Q: The target is a thioesterase from Actinomycetes, with this sequence: MATPTTHDTGTAPAPAESGAPGAVHRVRIPLRISDFVGSHVNNVRFQEFSQDARMMFFREKFDVPGSRVPIALARWMEIDFRRTIAMGVPEVWVDVQTLRVGRTSYTMRTSIGSESTGPEPCAVVDTVMVVTAADEATTLEITPEERAALLGHREEAG

The starting minibinder has 64 residues: RLGRLHVTITFSRDDDDDDDDDDDDAFTARVRVRSDGGDVVLEVPAEVVPHVVDTYALPFLRRQ

Predicted starting complex, target first:
């Protein structure tokens, strides 16, 4: 069992040493009739939009030869509800951004909104994902290729 | 502004019971709902988390 090792064996704050977050990637998800409750989007759906957007992000970033979408489970999630999305909105946008990549986990922010509600998100969901083997119990280390894909760096093989 | 609703969810596997089947399909979630008036923590099966979050979010949004 490998023990994590840091170079700063001291007290340095983790955010200052993480480097920059990845680029923001916007996806769009069409709304269905079932996404509405009364006059607004069902707030339960924000969690599903976050998951769908993460999956769409992964399909775009890991769809290269020799690359595999890592199996990951949500370990922790934080949701900041700000406002509702009204009836009649045809789709939501979701901005997907990797905030940090650790040894076996990464944190993604999905910010959900719509064109009709302006540029500010209606909800922000931060999710910590842990990479696992297929048994969903054994934690695996994030490879350099996975780290690059999560942060928006991609190498194109000729 | 002041009625900020903030939800934190931690997912974990329950392996405290020897009777579990090793199919690892039993995930629980600790859901923490924080608002101006309180701090509530629940442990529920992971699949019901959206319902639990909606239950607490709806009253908050109606007070807007």
């Amino acid at each position: 069992m490998a023990t994590p090792t840091t170079h700063d064996t001291g007290t340095a704050p983790a955010p200052a040493e993480s480097g920059a977050p990845g680029a923001v990637h916007r996806v769009r998800i069409p709304l269905r009739i079932s996404d509405f409750v009364g006059s607004h989007v069902n707030n339960v759906r924000f969690q599903e939009f976050s998951q769908d957007a993460r999956m769409m992000f992964f399909r775009e970033k890991f769809d290269v030869p020799g690359s595999r979408v890592p199996i990951a489970l949500a370990r922790w999630m934080e949701i900041d509800f700000r406002r509702t999305i009204a009836m009649g909105v045809p789709e939501v946008w979701v901005d997907v951004q990797t905030l940090r990549v650790g040894r076996t986990s990464y944190t993604m922010r999905t910010s959900i909104g719509s064109e009709s509600t302006g540029p500010e998100p209606c909800a922000v969901v931060d999710t910590v994902m842990v990479v696992t083997a297929a048994d969903e119990a054994t934690t695996l280390e994030i490879t350099p290729e996975e780290r690059a894909a999560l942060l928006g760096h991609r190498e194109e093989a000729g | 502004r002041l009625g900020r609703l903030h939800v934190t969810i931690t997912f974990s596997r329950d392996d405290d019971d020897d009777d579990d089947d090793d199919d690892d399909d039993a995930f629980t979630a600790r859901v923490r709902v924080r608002s101006d008036g309180g701090d509530v923590v629940l442990e529920v099966p992971a699949e019901v988390v959206p319902h639990v979050v909606d239950t607490y979010a709806l009253p908050f949004l109606r007070r807007q």

Which part of the target is involved?

A: The site comprises a strand running from Leu73 to Phe81, helix residues Asn43, Val44 and Gln47, and loop residues His40, Asn42, Arg82 to Thr84 and Glu136. All structures and binding effects here are computed predictions, not measurements. Each round makes replacements in the template, the best binder so far, which at first is the starting design.

Q: What does Asp24Gln/Val49Ile/Val53Ile do, in a loop and the helix?

A: It is predicted to weaken binding, so the template stays. Neither version has a reliable placement on the target, leaving no contacts to explain the difference.

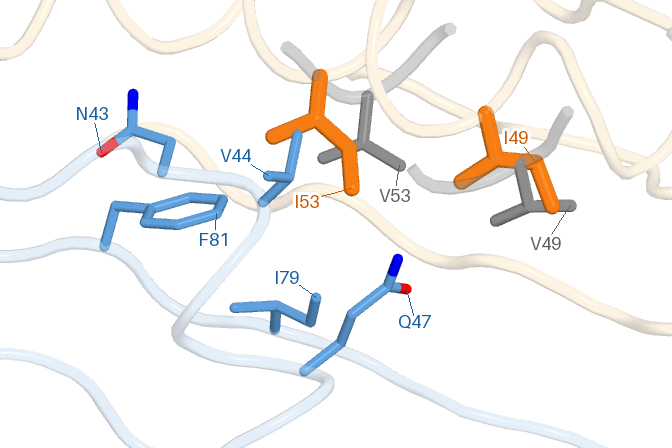
Val49Ile and Val53Ile with target Asn43, Val44, Gln47, Ile79 and Phe81, showing old side chains in gray, new ones in orange and target residues in blue. Only one of the repeated predictions is pictured each time, with dashes for its possible hydrogen bonds; the description keeps to bonds found in a majority of the models.

Q: How about Thr10Glu/Phe11Trp/Phe60Trp, in the first strand and the helix?

A: This design is predicted to bind far more tightly and becomes the template. It now has a defined pose. Glu10 lies against target Trp76, while Trp11 covers target Ala74 to Met77 and forms a backbone hydrogen bond with Arg75. Trp60 rests on target Phe81 to Thr84. The broad indole rings plausibly anchor both ends of the pairing strand, though no replacement can be credited alone.

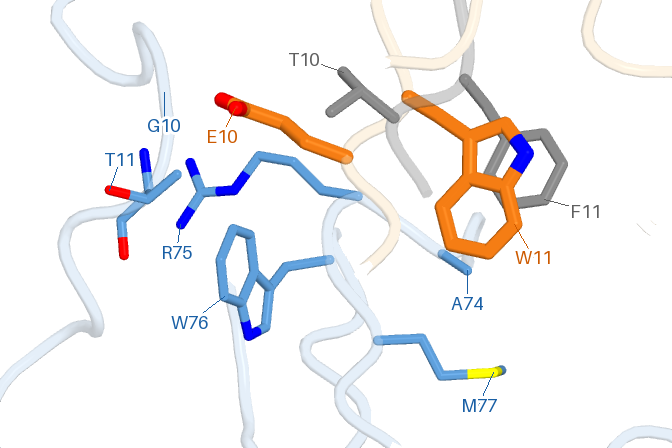
Thr10Glu and Phe11Trp with target Ala74, Arg75, Trp76 and Met77.

Q: And His6Asn/Val53Ile, again in the first strand and the helix?

A: The pair is predicted to strengthen binding and is carried forward. Asn6 keeps the histidine's hydrogen bond to target Glu78 but no longer touches Asp80. Position 53 shifts from target Phe81 to Asn43 and Val44, and binder Thr8 leaves target Trp76. Isoleucine's extra carbon may help it reach the target helix, although Val53Ile was also in the unfavorable first round, so its own share is uncertain.

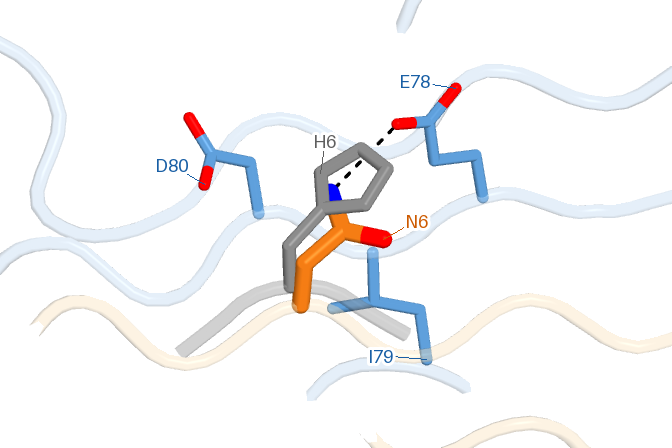
His6Asn with target Glu78, Ile79 and Asp80.

Q: What happens with Arg4Tyr/Leu5Phe/Ile9Arg, in and just before the first strand?

A: Predicted binding is much weaker, and the template stands. The pose becomes unreliable. In the template, Arg4 forms a salt bridge with target Asp80, while Leu5 and Ile9 make backbone hydrogen bonds and side-chain contacts with target Phe81 and Met77, respectively. A charged arginine beside that nonpolar methionine is one plausible cause.

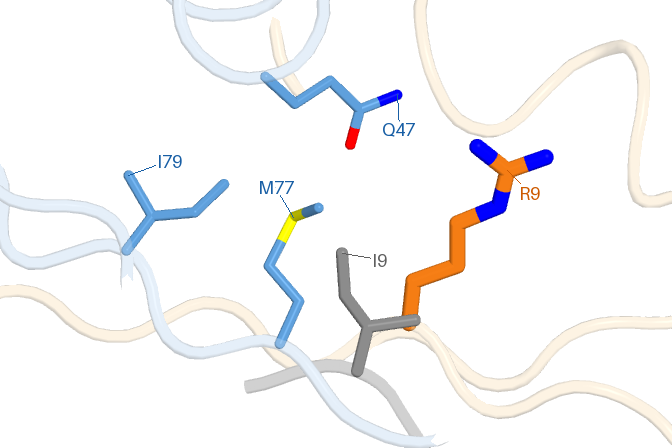
Ile9Arg, laid onto the template's pose, with target Gln47, Met77 and Ile79.

Q: What about Leu5Asn/Arg13His, at opposite ends of that strand?

A: These are predicted to weaken binding greatly and are dropped. Asn5 retains the backbone bond to target Phe81 but loses leucine's packing, probably because a polar amide suits the ring poorly. Position 13 moves from target Ala137 to Leu73. Binder Phe27 and Gln64 also lose touch with target Leu73 and Thr84, respectively.

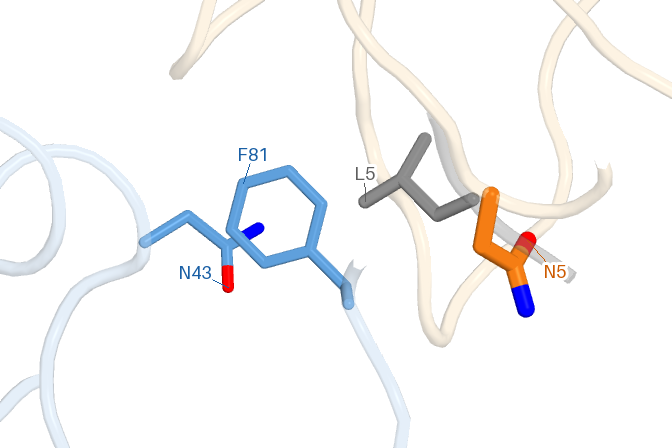
Leu5Asn with target Asn43 and Phe81.

Q: How does Val7Ile/Trp11Tyr fare, both in the same strand?

A: Predicted binding is about the same, so the template remains. Like valine, Ile7 bonds to the backbone of target Ile79 and touches Phe81. Tyr11 keeps the contacts with target Ala74 and Arg75, including the backbone bond, but gives up Trp76 and Met77. Binder Thr8 regains target Trp76. Preserving a beta-branched residue at 7 and an aromatic one at 11 may be enough.

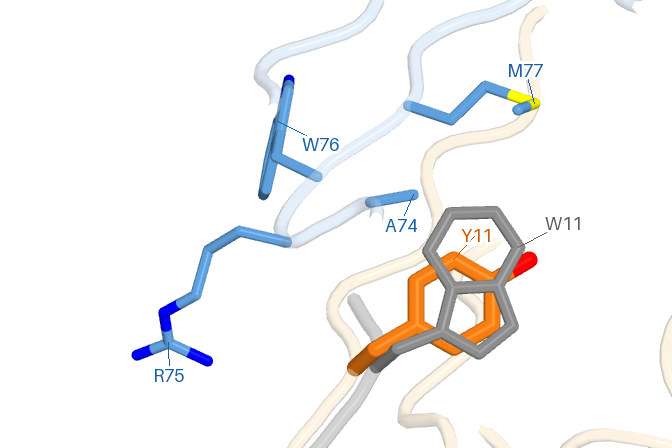
Trp11Tyr with target Ala74, Arg75, Trp76 and Met77.

Q: What does Leu5Ile/Trp60Tyr do, in the strand and helix?

A: The variant is predicted to bind more weakly and is set aside. Ile5 touches target Ile79 and Phe81, but its backbone bond moves from Phe81 to Ile79, suggesting a slipped strand pairing. Tyr60 has no lasting contact where tryptophan covered target Phe81 to Thr84, and binder Ala57 leaves target Asn43. Either the slip or the smaller ring could be responsible.

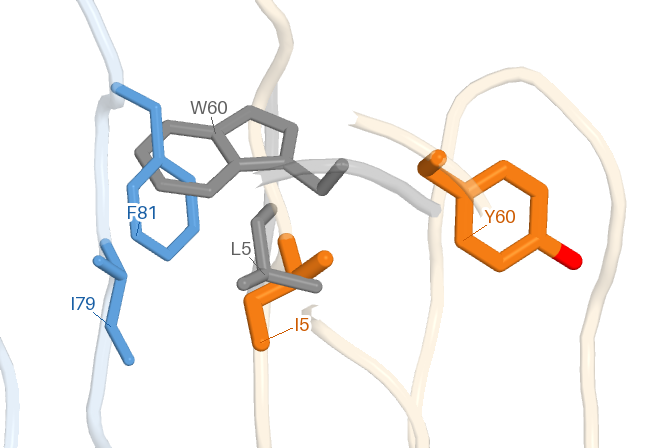
Leu5Ile and Trp60Tyr with target Ile79 and Phe81, the old binder laid onto the new pose.

Q: And Leu5Ser/Val7Asn, on the same face of the strand?

A: A large weakening of binding is predicted, and neither is kept. No dependable pose remains. Leu5 and Val7 both lean on target Phe81, so small polar side chains probably strip away its nonpolar cover. Serine and asparagine also favor strands less than the residues they replace.

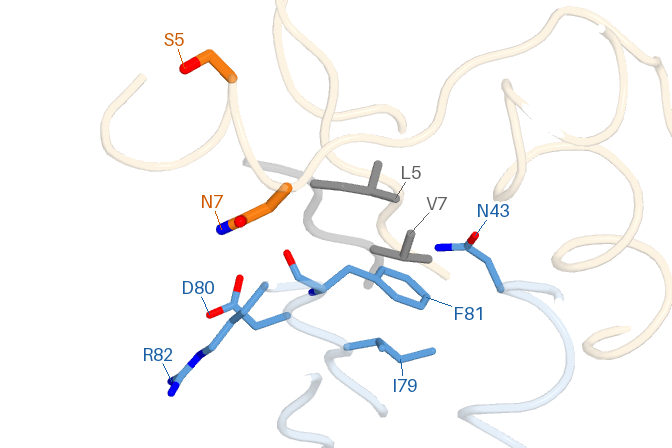
Leu5Ser and Val7Asn, laid onto the template's pose, with target Asn43, Ile79, Asp80, Phe81 and Arg82.

Q: What comes of Ser12Pro/Arg13Lys, at the strand's end?

A: This design is predicted to bind far more weakly, so the template holds. Pro12 loses serine's faint contact with target Arg75, and Lys13 only grazes Arg75 where arginine reached Ala137. Binder Thr8 swaps target Glu78 for Trp76, and binder Phe27 leaves target Leu73. Proline, which is rigid and lacks a backbone NH, may distort the strand beside Trp11.

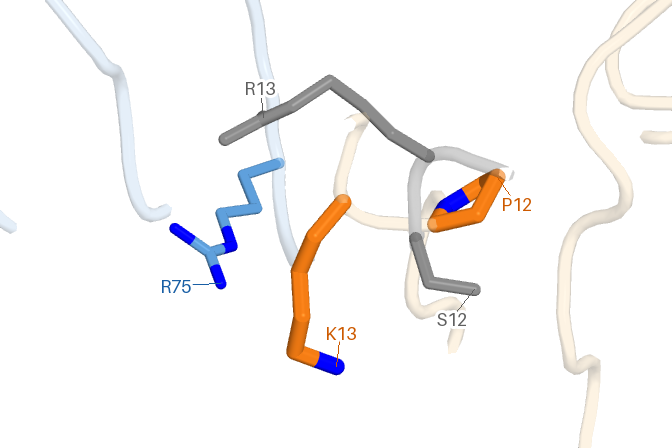
Ser12Pro and Arg13Lys with target Arg75, the old binder laid onto the new pose.

Q: How about Arg13Tyr/Gln64Tyr, at the strand's end and the binder's C-terminus?

A: They are predicted to weaken binding and are not adopted. Tyr13 trades target Ala137 for Leu73 and Ala74, with a hydrogen bond to the Ala74 backbone. Binder Phe27 loses target Leu73, perhaps displaced by the new ring. Tyr64 merely brushes target Thr84, which glutamine lay against. The new hydrogen bond apparently does not offset these losses.

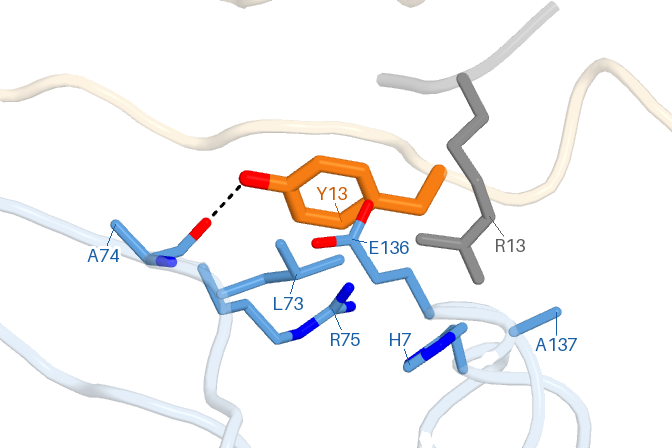
Arg13Tyr with target Leu73, Ala74, Arg75, Glu136 and Ala137.

Q: What about Leu5Pro/Phe27Tyr/Asp54Met, across both strands and the helix?

A: Weaker binding is predicted, leaving the template unchanged. Pro5 still touches target Phe81 and keeps a backbone bond to it, and Tyr27 meets target Leu73 as phenylalanine did. Met54 only skims target Asn42 and Val44, whereas aspartate sat against Val44. Binder Ala57 gains a backbone hydrogen bond to target Asn43. These small shifts do not clearly explain the result.

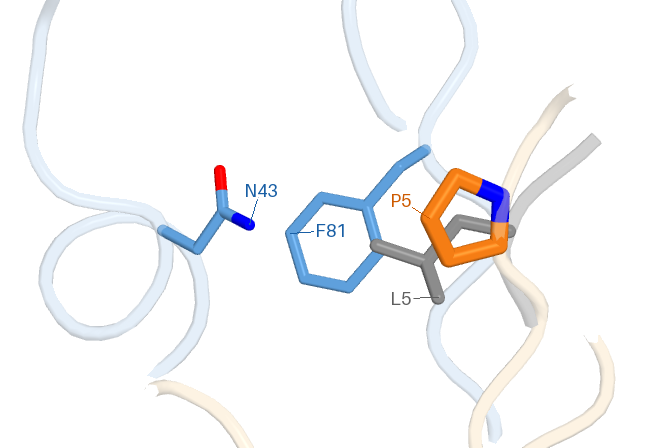
Leu5Pro with target Asn43 and Phe81.

Q: And Thr8Ala/Ile53Ser/Ala57Gly, in the first strand and the helix?

A: The set is predicted to weaken binding sharply and is discarded. The binder has no convincing placement. In the template, Thr8 contacts target Glu78, Ile53 meets target Asn43 and Val44, and Ala57 also meets Asn43. Each replacement shrinks a contacting side chain, and glycine may additionally loosen the helix.

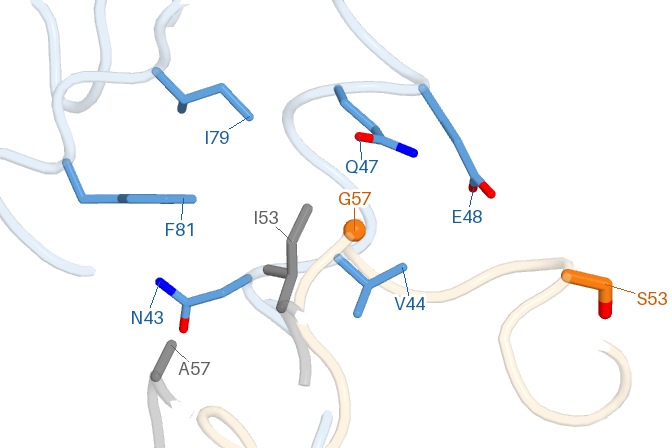
Ile53Ser and Ala57Gly, laid onto the template's pose, with target Asn43, Val44, Gln47, Glu48, Ile79 and Phe81.

Q: What does Val7Leu/Trp11Leu do in the first strand?

A: It is predicted to bind much more weakly, so the template stays. Leu7 keeps valine's contacts with target Ile79 and Phe81. Leu11 holds target Ala74 and Arg75 but loses Trp76 and Met77, and binder Asp54 leaves target Val44. Tyr11 lost the same contacts with no predicted penalty, so they cannot alone explain this. A flat ring at 11 or beta-branching at 7 may matter.

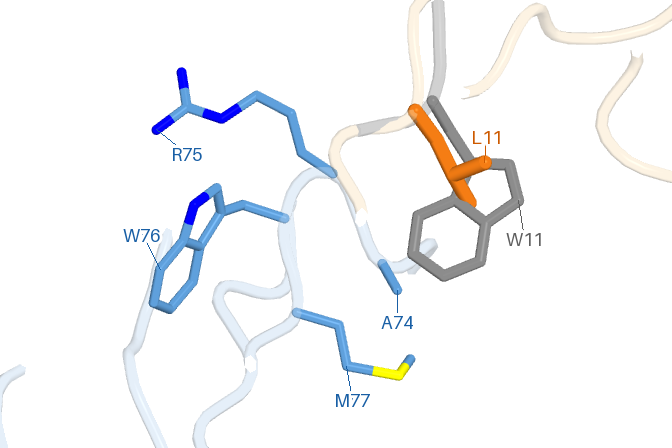
Trp11Leu with target Ala74, Arg75, Trp76 and Met77.

Q: How does Arg4Asn/Leu58Gln fare, in the opening loop and the helix?

A: It is predicted to strengthen binding and becomes the template. Asn4 exchanges the salt bridge with target Asp80 for a hydrogen bond and lies against Asp80 and Arg82. A short neutral amide may fit better beside that positive arginine. Position 58 has no lasting target contact either way, though an indirect effect is possible. Binder Asn6 gains a hydrogen bond to target Asp80, binder Pro50 reaches target Val44, and binder Ile53 adds target Phe81. Binder Phe27 and Asp54 lose their packing with target Leu73 and Val44, respectively.

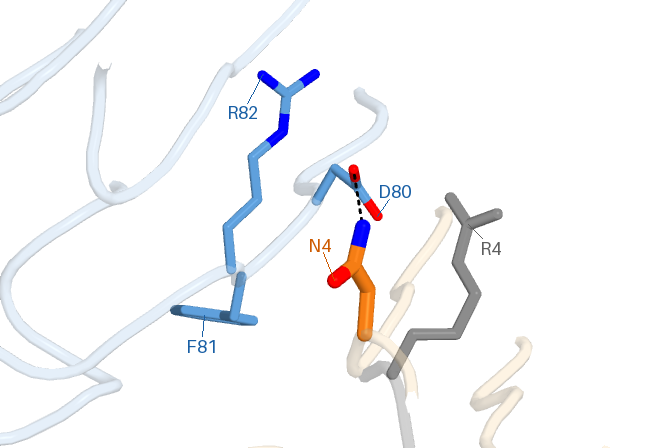
Arg4Asn with target Asp80, Phe81 and Arg82.

Q: What about Phe27Trp/Asp54Phe, in the second strand and the helix?

A: No real change in binding is predicted, and the template is retained. Trp27 reaches target Leu73, which phenylalanine now misses. Phe54 grazes target Asn42 and Val44 much as aspartate does, and also Val37. Binder Arg13 loses its hydrogen bond to the backbone of target Glu136, possibly cancelling any gain.

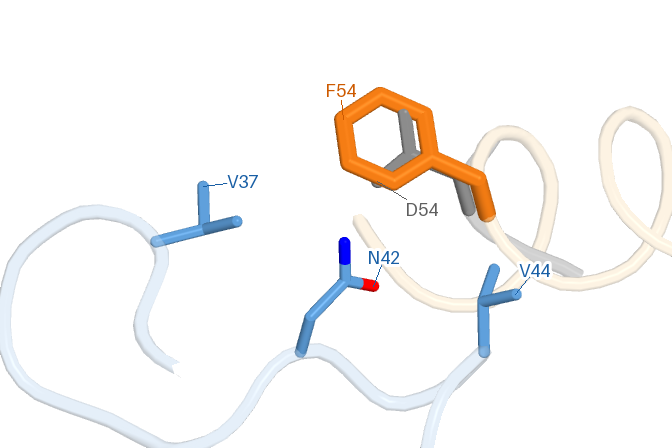
Asp54Phe with target Val37, Asn42 and Val44.

Q: And Leu2Gly/Phe27Trp, in the opening loop and the second strand?

A: Predicted binding again stays about level, and the template stands. Neither residue at position 2 holds a target contact. Trp27 once more meets target Leu73, so that contact seems to add little.

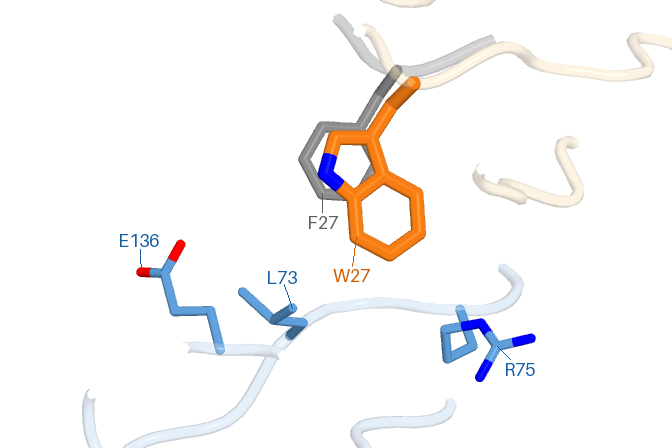
Phe27Trp with target Leu73, Arg75 and Glu136.

Q: Which design comes out best?

A: The one carrying Arg4Asn/His6Asn/Thr10Glu/Phe11Trp/Val53Ile/Leu58Gln/Phe60Trp, which has a confidently modelled interface and is predicted to bind far more tightly than the start: RLGNLNVTIEWSRDDDDDDDDDDDDAFTARVRVRSDGGDVVLEVPAEVVPHVIDTYAQPWLRRQ

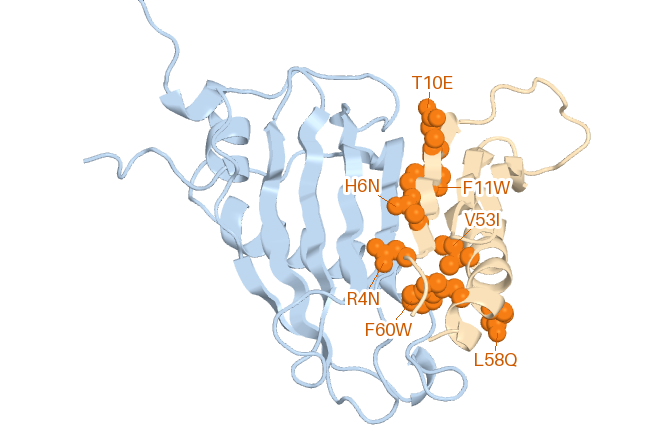
The whole final complex, with the target in pale blue, the binder in pale orange and side chains that differ from the start as orange spheres.

Q: What does this target want from a binder?

A: The predictions favor a strand whose positions 5, 7, 9 and 11 pair through the backbone with target Phe81, Ile79, Met77 and Arg75. They favor nonpolar side chains at 5, 7 and 9, with leucine at 5 and a beta-branched residue at 7, plus an aromatic ring at 11. Polar partners suit the target's acidic patch: binder Asn4 and Asn6 bond to Asp80, while binder Asn6 and Arg34 engage Glu78. Binder Arg13 reaches the backbone of target Glu136.

On the helix, they favor Pro50, Ile53 and Ala57 against target Asn43 and Val44, and a broad Trp60 over target Phe81 to Thr84.

They disfavor polar or charged residues at 5, 7 and 9, proline in the pairing strand, and smaller side chains at 53, 57 and 60, while extra bulk at 27 and 54 brings no predicted gain. Because replacements came in groups, these preferences for single positions remain inferences.